# Designing a Minibinder Against a Glutaredoxin-like Protein

Our target is a glutaredoxin-like protein from Debaryomycetaceae.

Target sequence: MLASFKPLVKSTPLLVRRLSTGTPVSQKLELTFFTKATCMLCTNARGVLLDTLKDDSMKDKDLNLKIVDIMKPENSEAFDAYCFDVPVLHVDRSNQTKPVKFMHYFYNEKLLEEFNKE

Starting binder: QSKEEKIRIAEALFRILRRIMYMIIRILRILRRRGIISRREFRRLRRRLYRIHDEIRDRIDRAVQ

The predicted pose of the binder on its target:
């Protein structure tokens, strides 16, 4: 159709396409936070993460947060991966094949910088 | 000693601790496989090791403060 004049390449969209102008097409953020209950680092990192997600810049983001307690029996793969490393946050986007990872000490500004990347 | 330096040192210690934990787990697996400890003893020792790991990290973190 509208071939429009341009493959909106870079930014644009159609399906919904047709999308809209001026609205940035951001990739959906899939956030996975690996934690356990008896971990002070984890408690602190969770607080920083949840506070960061309340920032005004996050209100319109298309994101999903999954909290994974590695001690639960159904999460044995996560336990094997991170039992000595929690807290761990994976940030996944469809344009990346590997997650961006944060570990141990979380900082509001660093998380926002990552979450607001295109 | 700045807080940034303390955090850098803590991260190095976390990496060393992680490596030590895997080495001990490997020894426990050998002991279980050779019949020196039972499966139940292996699980009990491993749970203690996880608790020790967490306690050491907590103390390192308190020093970062």
């Amino acid at each position: 159709m509208l071939a429009s004049f341009k493959p909106l390449v870079k930014s644009t969209p159609l399906l919904v396409r047709r999308l809209s102008t001026g609205t940035p097409v951001s990739q959906k953020l899939e956030l996975t936070f690996f934690t356990k209950a008896t971990c002070m680092l984890c408690t602190n990192a969770r607080g920083v993460l949840l506070d960061t997600l309340k920032d005004d810049s996050m209100k319109d983001k298309d994101l999903n947060l999954k909290i994974v307690d590695i001690m639960k029996p159904e999460n044995s793969e996560a336990f094997d991966a991170y039992c000595f490393d929690v807290p761990v946050l994976h940030v996944d986007r469809s344009n990346q094949t590997k997650p961006v990872k944060f570990m141990h000490y979380f900082y509001n500004e660093k998380l926002l910088e990552e979450f607001n990347k295109e | 000693q700045s807080k940034e330096e303390k955090i850098r040192i803590a991260e190095a210690l976390f990496r060393i601790l992680r490596r030590i934990m895997y080495m001990i787990i490997r020894i426990l697996r050998i002991l279980r496989r050779r019949g020196i400890i039972s499966r139940r003893e292996f699980r009990r020792l491993r749970r203690r090791l996880y608790r020790i790991h967490d306690e050491i990290r907590d103390r390192i973190d308190r020093a970062v403060q």

Every structure and binding outcome here comes from computation, and none from measurement.

## Around the target's Leu41 and Tyr105

Step 1 changes binder histidine 53 to asparagine, arginine 57 to alanine and aspartate 61 to phenylalanine. His53 and Arg57 hydrogen-bond to the target backbone at Phe84 and Val86 respectively, and Asp61 to the target's Tyr105. Predicted affinity decreases sharply. Phe61 packs broadly, but those hydrogen bonds vanish, and greasy contact apparently cannot replace them. The starting design remains our template, the best so far.

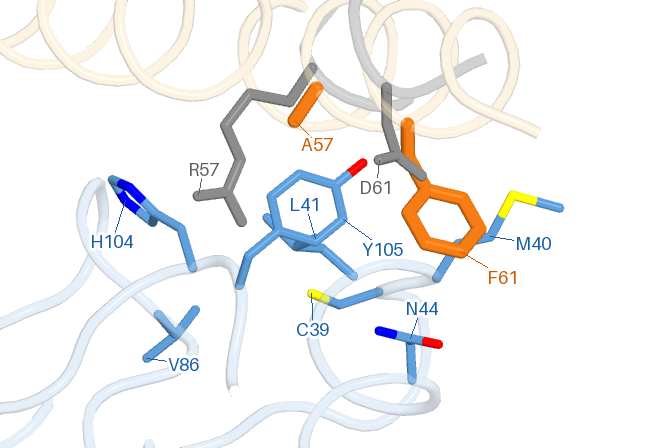
Aspartate 61 to phenylalanine and arginine 57 to alanine near target Leu41, Val86 and Tyr105, with old side chains gray, new ones orange and target residues blue. Each close-up shows one of several predicted models, with close polar atoms joined by dashes; the text goes by what most predictions agree on, which may be fewer bonds.

Step 2 takes glutamate 11 to phenylalanine, phenylalanine 14 to glycine and arginine 57 to glutamate. Glu11 hydrogen-bonds to the target's His104, Phe14 lies against its Leu41, His104 and Tyr105, and Arg57 holds its backbone. The variant is predicted to bind far worse. No reliable pose emerges, though deleting a ring and reversing a charge are both plausible causes.

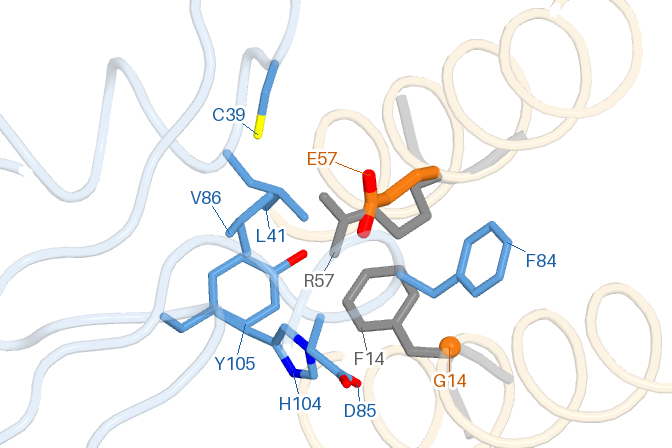
Arginine 57 to glutamate and phenylalanine 14 to glycine, overlaid on the template's pose near target Leu41, Val86 and His104.

In step 3, we change isoleucine 7 to methionine, arginine 18 to phenylalanine and aspartate 61 to leucine. Ile7 and Asp61 touch the target's Tyr105, while Arg18 forms a salt bridge with its Asp85. The result is far inferior by the score. Its placement is uncertain, so lost charge pairing is only a suspect.

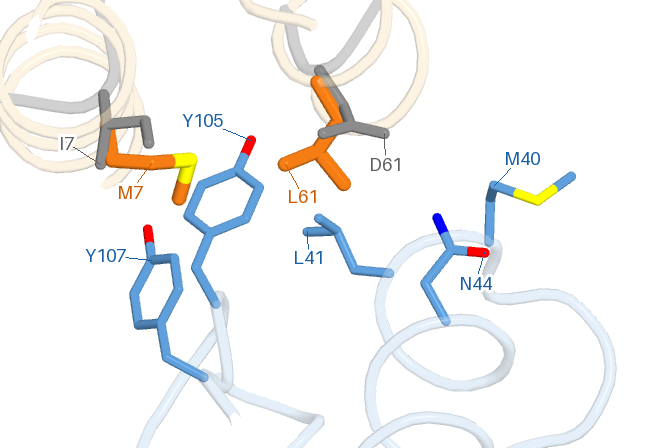
Aspartate 61 to leucine and isoleucine 7 to methionine, overlaid on the template's pose near target Leu41 and Tyr105.

## The rim and the target's Phe79

Step 4 pairs arginine 46 to valine with aspartate 58 to glutamate. Arg46 has no lasting partner, and Asp58 grazes the target's Met40. This pair is computed to be unfavorable. Neither new residue engages the target steadily, and the contacts leave the decline unexplained.

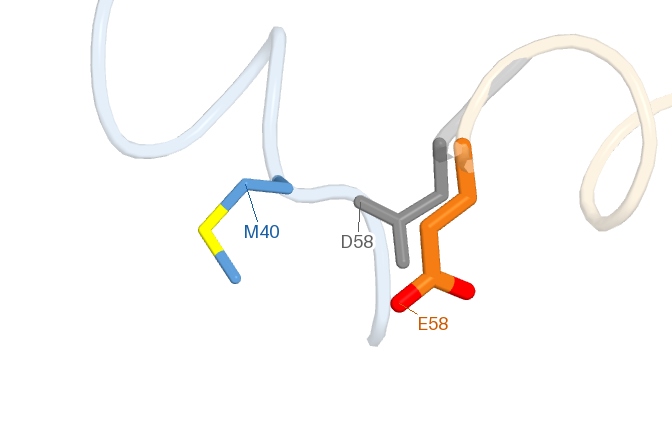
Aspartate 58 to glutamate beside target Met40.

Step 5 changes glutamate 11 to tryptophan and tyrosine 50 to glycine. Glu11 bonds to the target's His104, and Tyr50 rests on its Phe79 and Phe84. The design is predicted to bind much more weakly. Both newcomers make only glancing contact, and the binder shifts, pulling Phe14 off the target's Leu41 and His104. Glycine probably leaves a hollow and loosens the helix, though tryptophan may contribute.

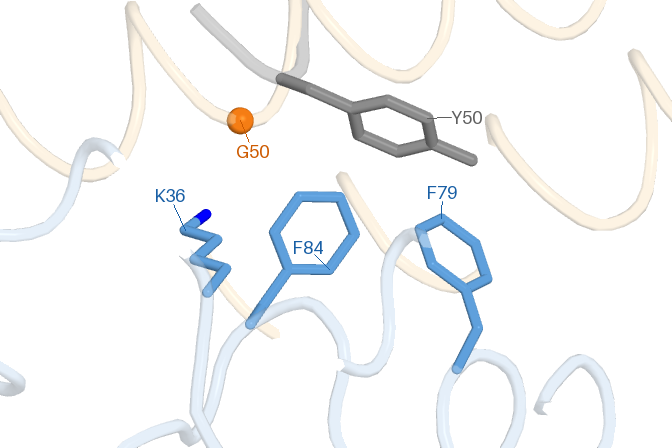
Tyrosine 50 to glycine near target Lys36, Phe79 and Phe84.

Step 6 tries glutamate 11 to aspartate, histidine 53 to glutamine and aspartate 61 to glutamate. The originals hydrogen-bond to the target's His104, Phe84 backbone and Tyr105, respectively. Predicted affinity decreases. Yet those bonds survive, and Glu61 also reaches the target's Asn44, so the contacts offer no clear reason.

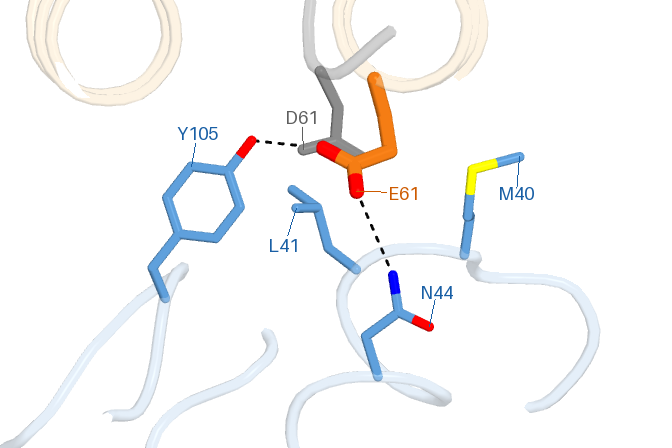
Aspartate 61 to glutamate among target Met40, Leu41, Asn44 and Tyr105.

Step 7 takes aspartate 58 to asparagine and valine 64 to serine. The old residues only brush the target's Met40 and Tyr105, respectively. These replacements are computed to be strongly unfavorable. The pose moves, Asn58 skims the target's Thr38, and binder Ile7 and Glu11 lose their partners. Light contacts may still help set the binder's position.

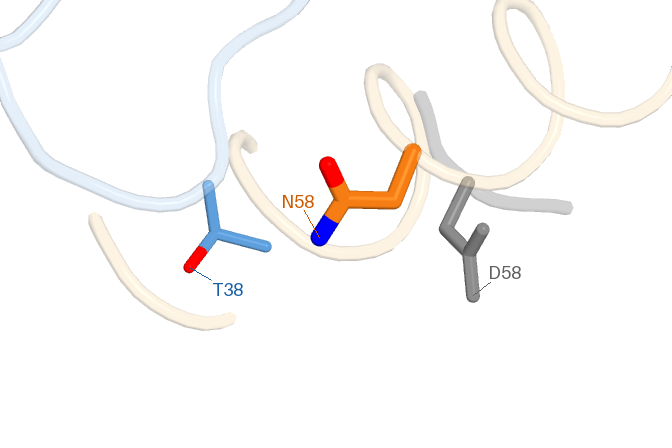
Aspartate 58 to asparagine near target Thr38, with the old binder overlaid on the new pose.

Step 8 combines tyrosine 50 to leucine with aspartate 58 to glutamate. Tyr50 sits against the target's Phe79 and Phe84, with Asp58 at the edge of its Met40. This design is predicted to bind more tightly, and becomes the template. Leu50 keeps both aromatic partners and adds the target's Cys83, while binder Tyr22 gains hydrogen bonds to Asp85 and the nearby target backbone. A compact hydrophobe may let this surface seat better. Glu58 remains peripheral, although neither replacement is tested alone.

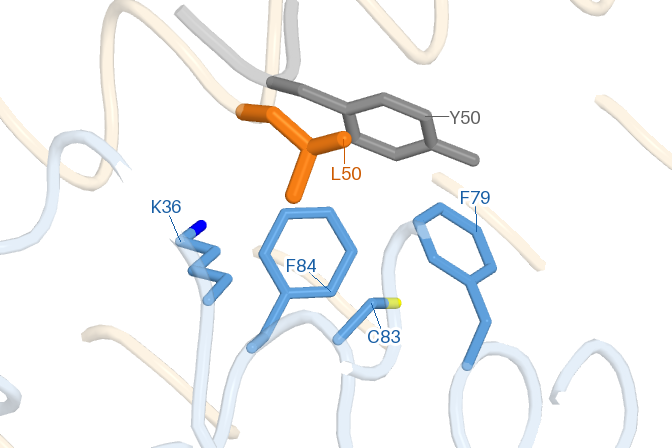
Tyrosine 50 to leucine near target Phe79, Cys83 and Phe84.

## The target's Asp85 loop and the neighboring patch

Step 9 changes tyrosine 22 to serine, glutamate 58 to valine and aspartate 61 to leucine. Tyr22 now bonds to the target's Asp85 and the backbone of Ala81 and Phe84; Glu58 grazes its Met40, and Asp61 bonds to its Tyr105. Predicted affinity falls steeply. Val58 and Leu61 both pack, but leucine cannot offer a side-chain hydrogen bond, and serine seems too short to reach the loop properly.

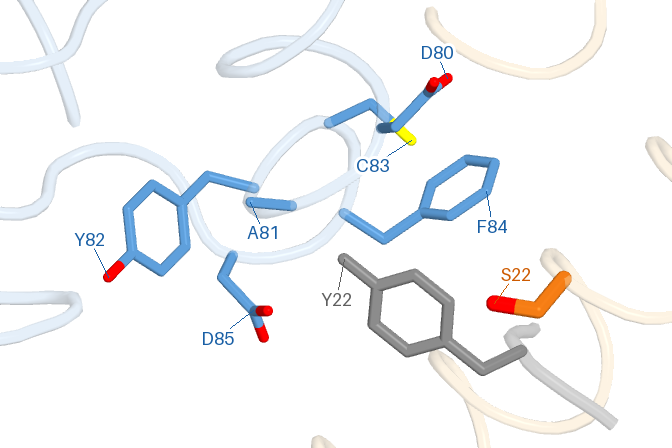
Tyrosine 22 to serine beside target Ala81, Phe84 and Asp85.

In step 10, we take phenylalanine 14 to alanine and arginine 18 to tyrosine. Phe14 covers the target's Leu41, His104 and Tyr105, and Arg18 pairs with its Asp85. The variant is far inferior by the score. It has no dependable pose, perhaps because a hydrophobic anchor and a salt bridge go together.

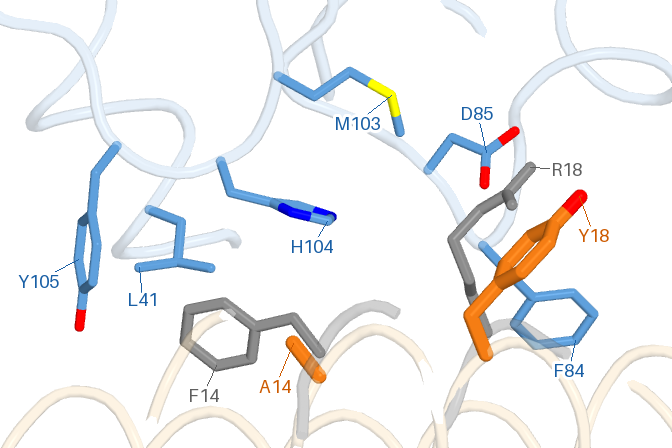
Arginine 18 to tyrosine and phenylalanine 14 to alanine, overlaid on the template's pose near target Leu41, Asp85 and His104.

Step 11 makes tyrosine 22 to phenylalanine and aspartate 61 to lysine, at the residues bonding to the target's Asp85 loop and Tyr105. It is predicted to bind much worse. Phe22 still touches the target's Phe84 but has no hydroxyl for hydrogen bonding, and Lys61 keeps only its Leu41. Taken with serine, this suggests that position 22 needs both reach and a hydroxyl, although position 61 changes both times.

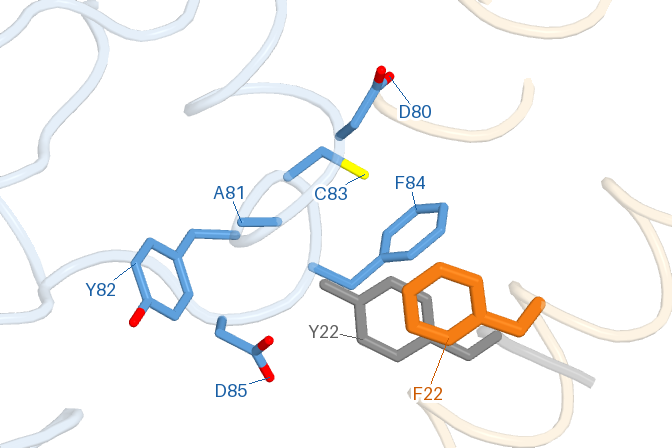
Tyrosine 22 to phenylalanine beside target Ala81, Phe84 and Asp85.

Step 12 brings alanine 10 to glutamine, phenylalanine 14 to tyrosine and glutamate 58 to aspartate. Ala10 and Glu58 lightly touch the target's Tyr105 and Met40, respectively, while Phe14 spans its Leu41, His104 and Tyr105. The combination is computed to be very unfavorable. Gln10 bonds to Tyr105, but Tyr14 retains only Leu41, and binder Arg57 and Asp61 slip off that leucine. The added bulk may disturb a snug patch.

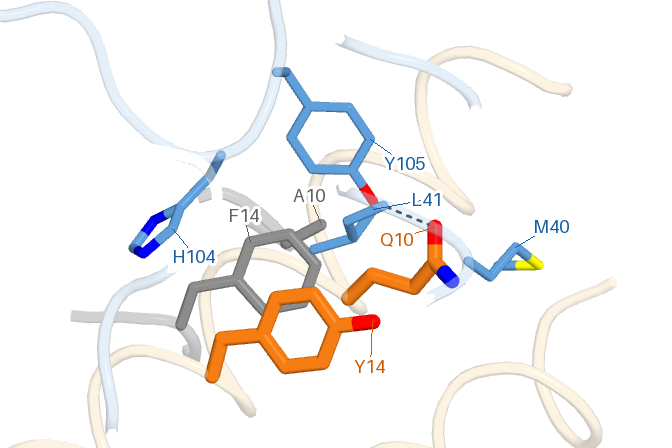
Phenylalanine 14 to tyrosine and alanine 10 to glutamine near target Leu41, His104 and Tyr105.

Step 13 changes isoleucine 7 to glutamate, glutamate 11 to aspartate and arginine 57 to serine. In this template, Ile7 and Glu11 lean on the target's Tyr105, and Arg57 contacts its Leu41 and Val86 backbone. Predicted affinity decreases greatly. Glu7 and Asp11 bond to the target's Tyr107 and His104, respectively, but Ser57 finds no partner. As with alanine, the lost reach at position 57 is a likely cost.

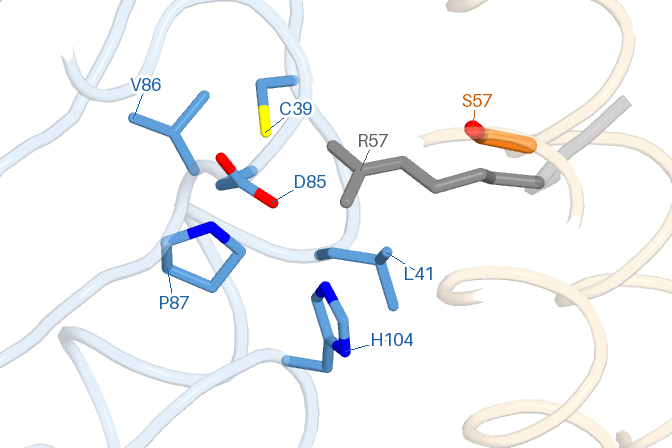
Arginine 57 to serine near target Leu41 and Val86.

Step 14 joins arginine 46 to valine with aspartate 61 to tyrosine. Arg46 now lies on the target's Phe79, and Asp61 contacts its Leu41 and Tyr105. The design is predicted to bind more weakly. Val46 hardly reaches Phe79, while Tyr61 packs widely and bonds to the target's Asn44 instead of Tyr105. Either replacement could be responsible.

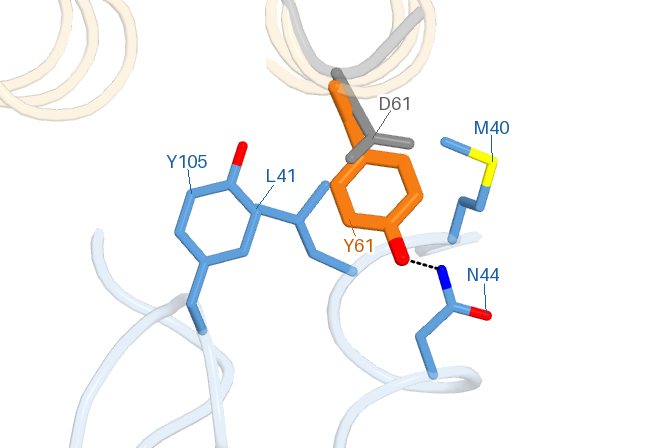
Aspartate 61 to tyrosine among target Met40, Leu41, Asn44 and Tyr105.

## Beside the target's Phe84

Step 15 changes methionine 21 to glutamate, isoleucine 25 to leucine and leucine 28 to tyrosine. Met21 and Ile25 press on the target's Phe84, and Leu28 has no regular target contact. This variant is superior by the score, and becomes the template. Glu21 and Leu25 still meet Phe84, while Tyr28 stays clear. Binder Arg29 gains a salt bridge to the target's Asp80, although binder His53 loses its backbone bond. A subtle reseating may help, but we cannot credit any single replacement.

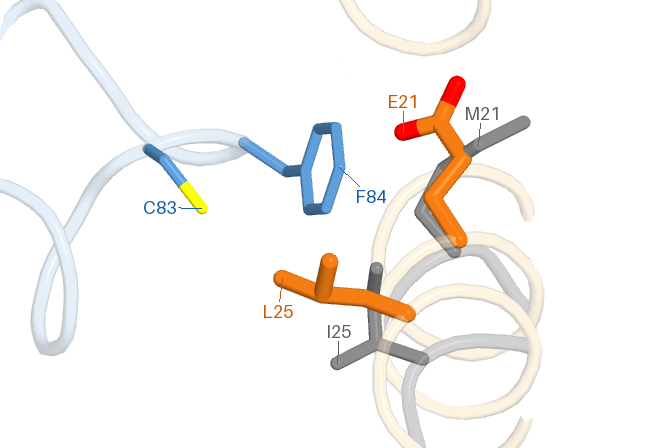
Isoleucine 25 to leucine and methionine 21 to glutamate near target Cys83 and Phe84.

Step 16 tries alanine 10 to methionine and glutamate 21 to methionine. Ala10 skims the target's Tyr105, and Glu21 lies along its Phe84. The variant is predicted to bind far more weakly. Met21 keeps that contact, Met10 finds no steady partner, and binder Asp54 loses a hydrogen bond to the target's Thr38. Earlier templates tolerate Met21, which casts some suspicion on bulk at position 10.

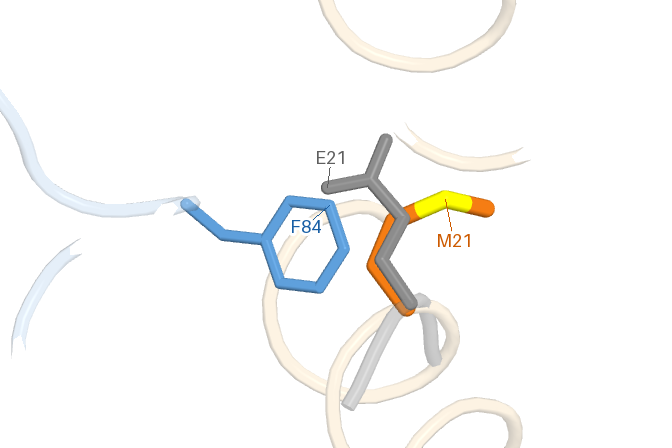
Glutamate 21 to methionine beside target Phe84.

## What this target wants

The best design comes from step 15. It carries Leu50 and Glu58 from step 8, together with Glu21, Leu25 and Tyr28, and is predicted to bind better than the start, with a confidently modelled interface.

Final binder: QSKEEKIRIAEALFRILRRIEYMILRIYRILRRRGIISRREFRRLRRRLLRIHDEIRERIDRAVQ

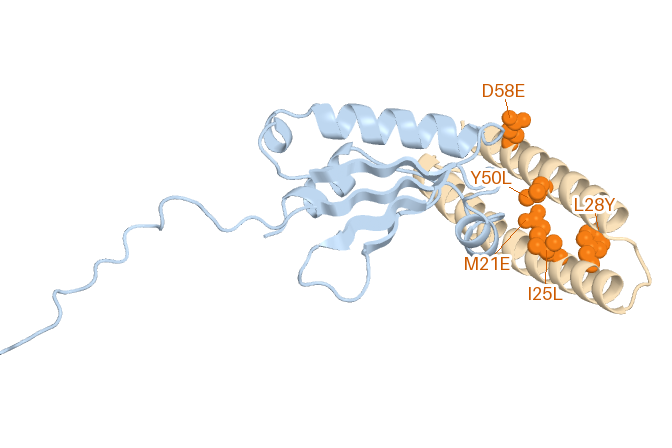
The whole final complex, with the target pale blue, the binder pale orange and side chains that differ from the start as orange spheres.

The predictions favor covering two hydrophobic patches. Around the target's Phe79 and Phe84, use leucines at binder positions 25, 49 and 50, supported by Glu21, Arg46 and His53. Against its Leu41, His104 and Tyr105, keep binder Phe14, with Ile7 nearby and a small residue at 10.

They also favor polar side chains with the right reach. Binder Arg18 and Tyr22 hold the target's Asp85 and its loop, and Arg57 reaches the target backbone at Val86. On the flanks, binder Glu11, Arg29, Asp54 and Asp61 meet the target's His104, Asp80, Lys36 and Tyr105, respectively.

Avoid shrinking positions 14, 22 and 57, putting glycine at 50, or exchanging Arg18 or Asp61 for hydrophobic bulk. Because every step changes several residues, these preferences remain inferences, and extra contacts alone do not ensure higher predicted affinity.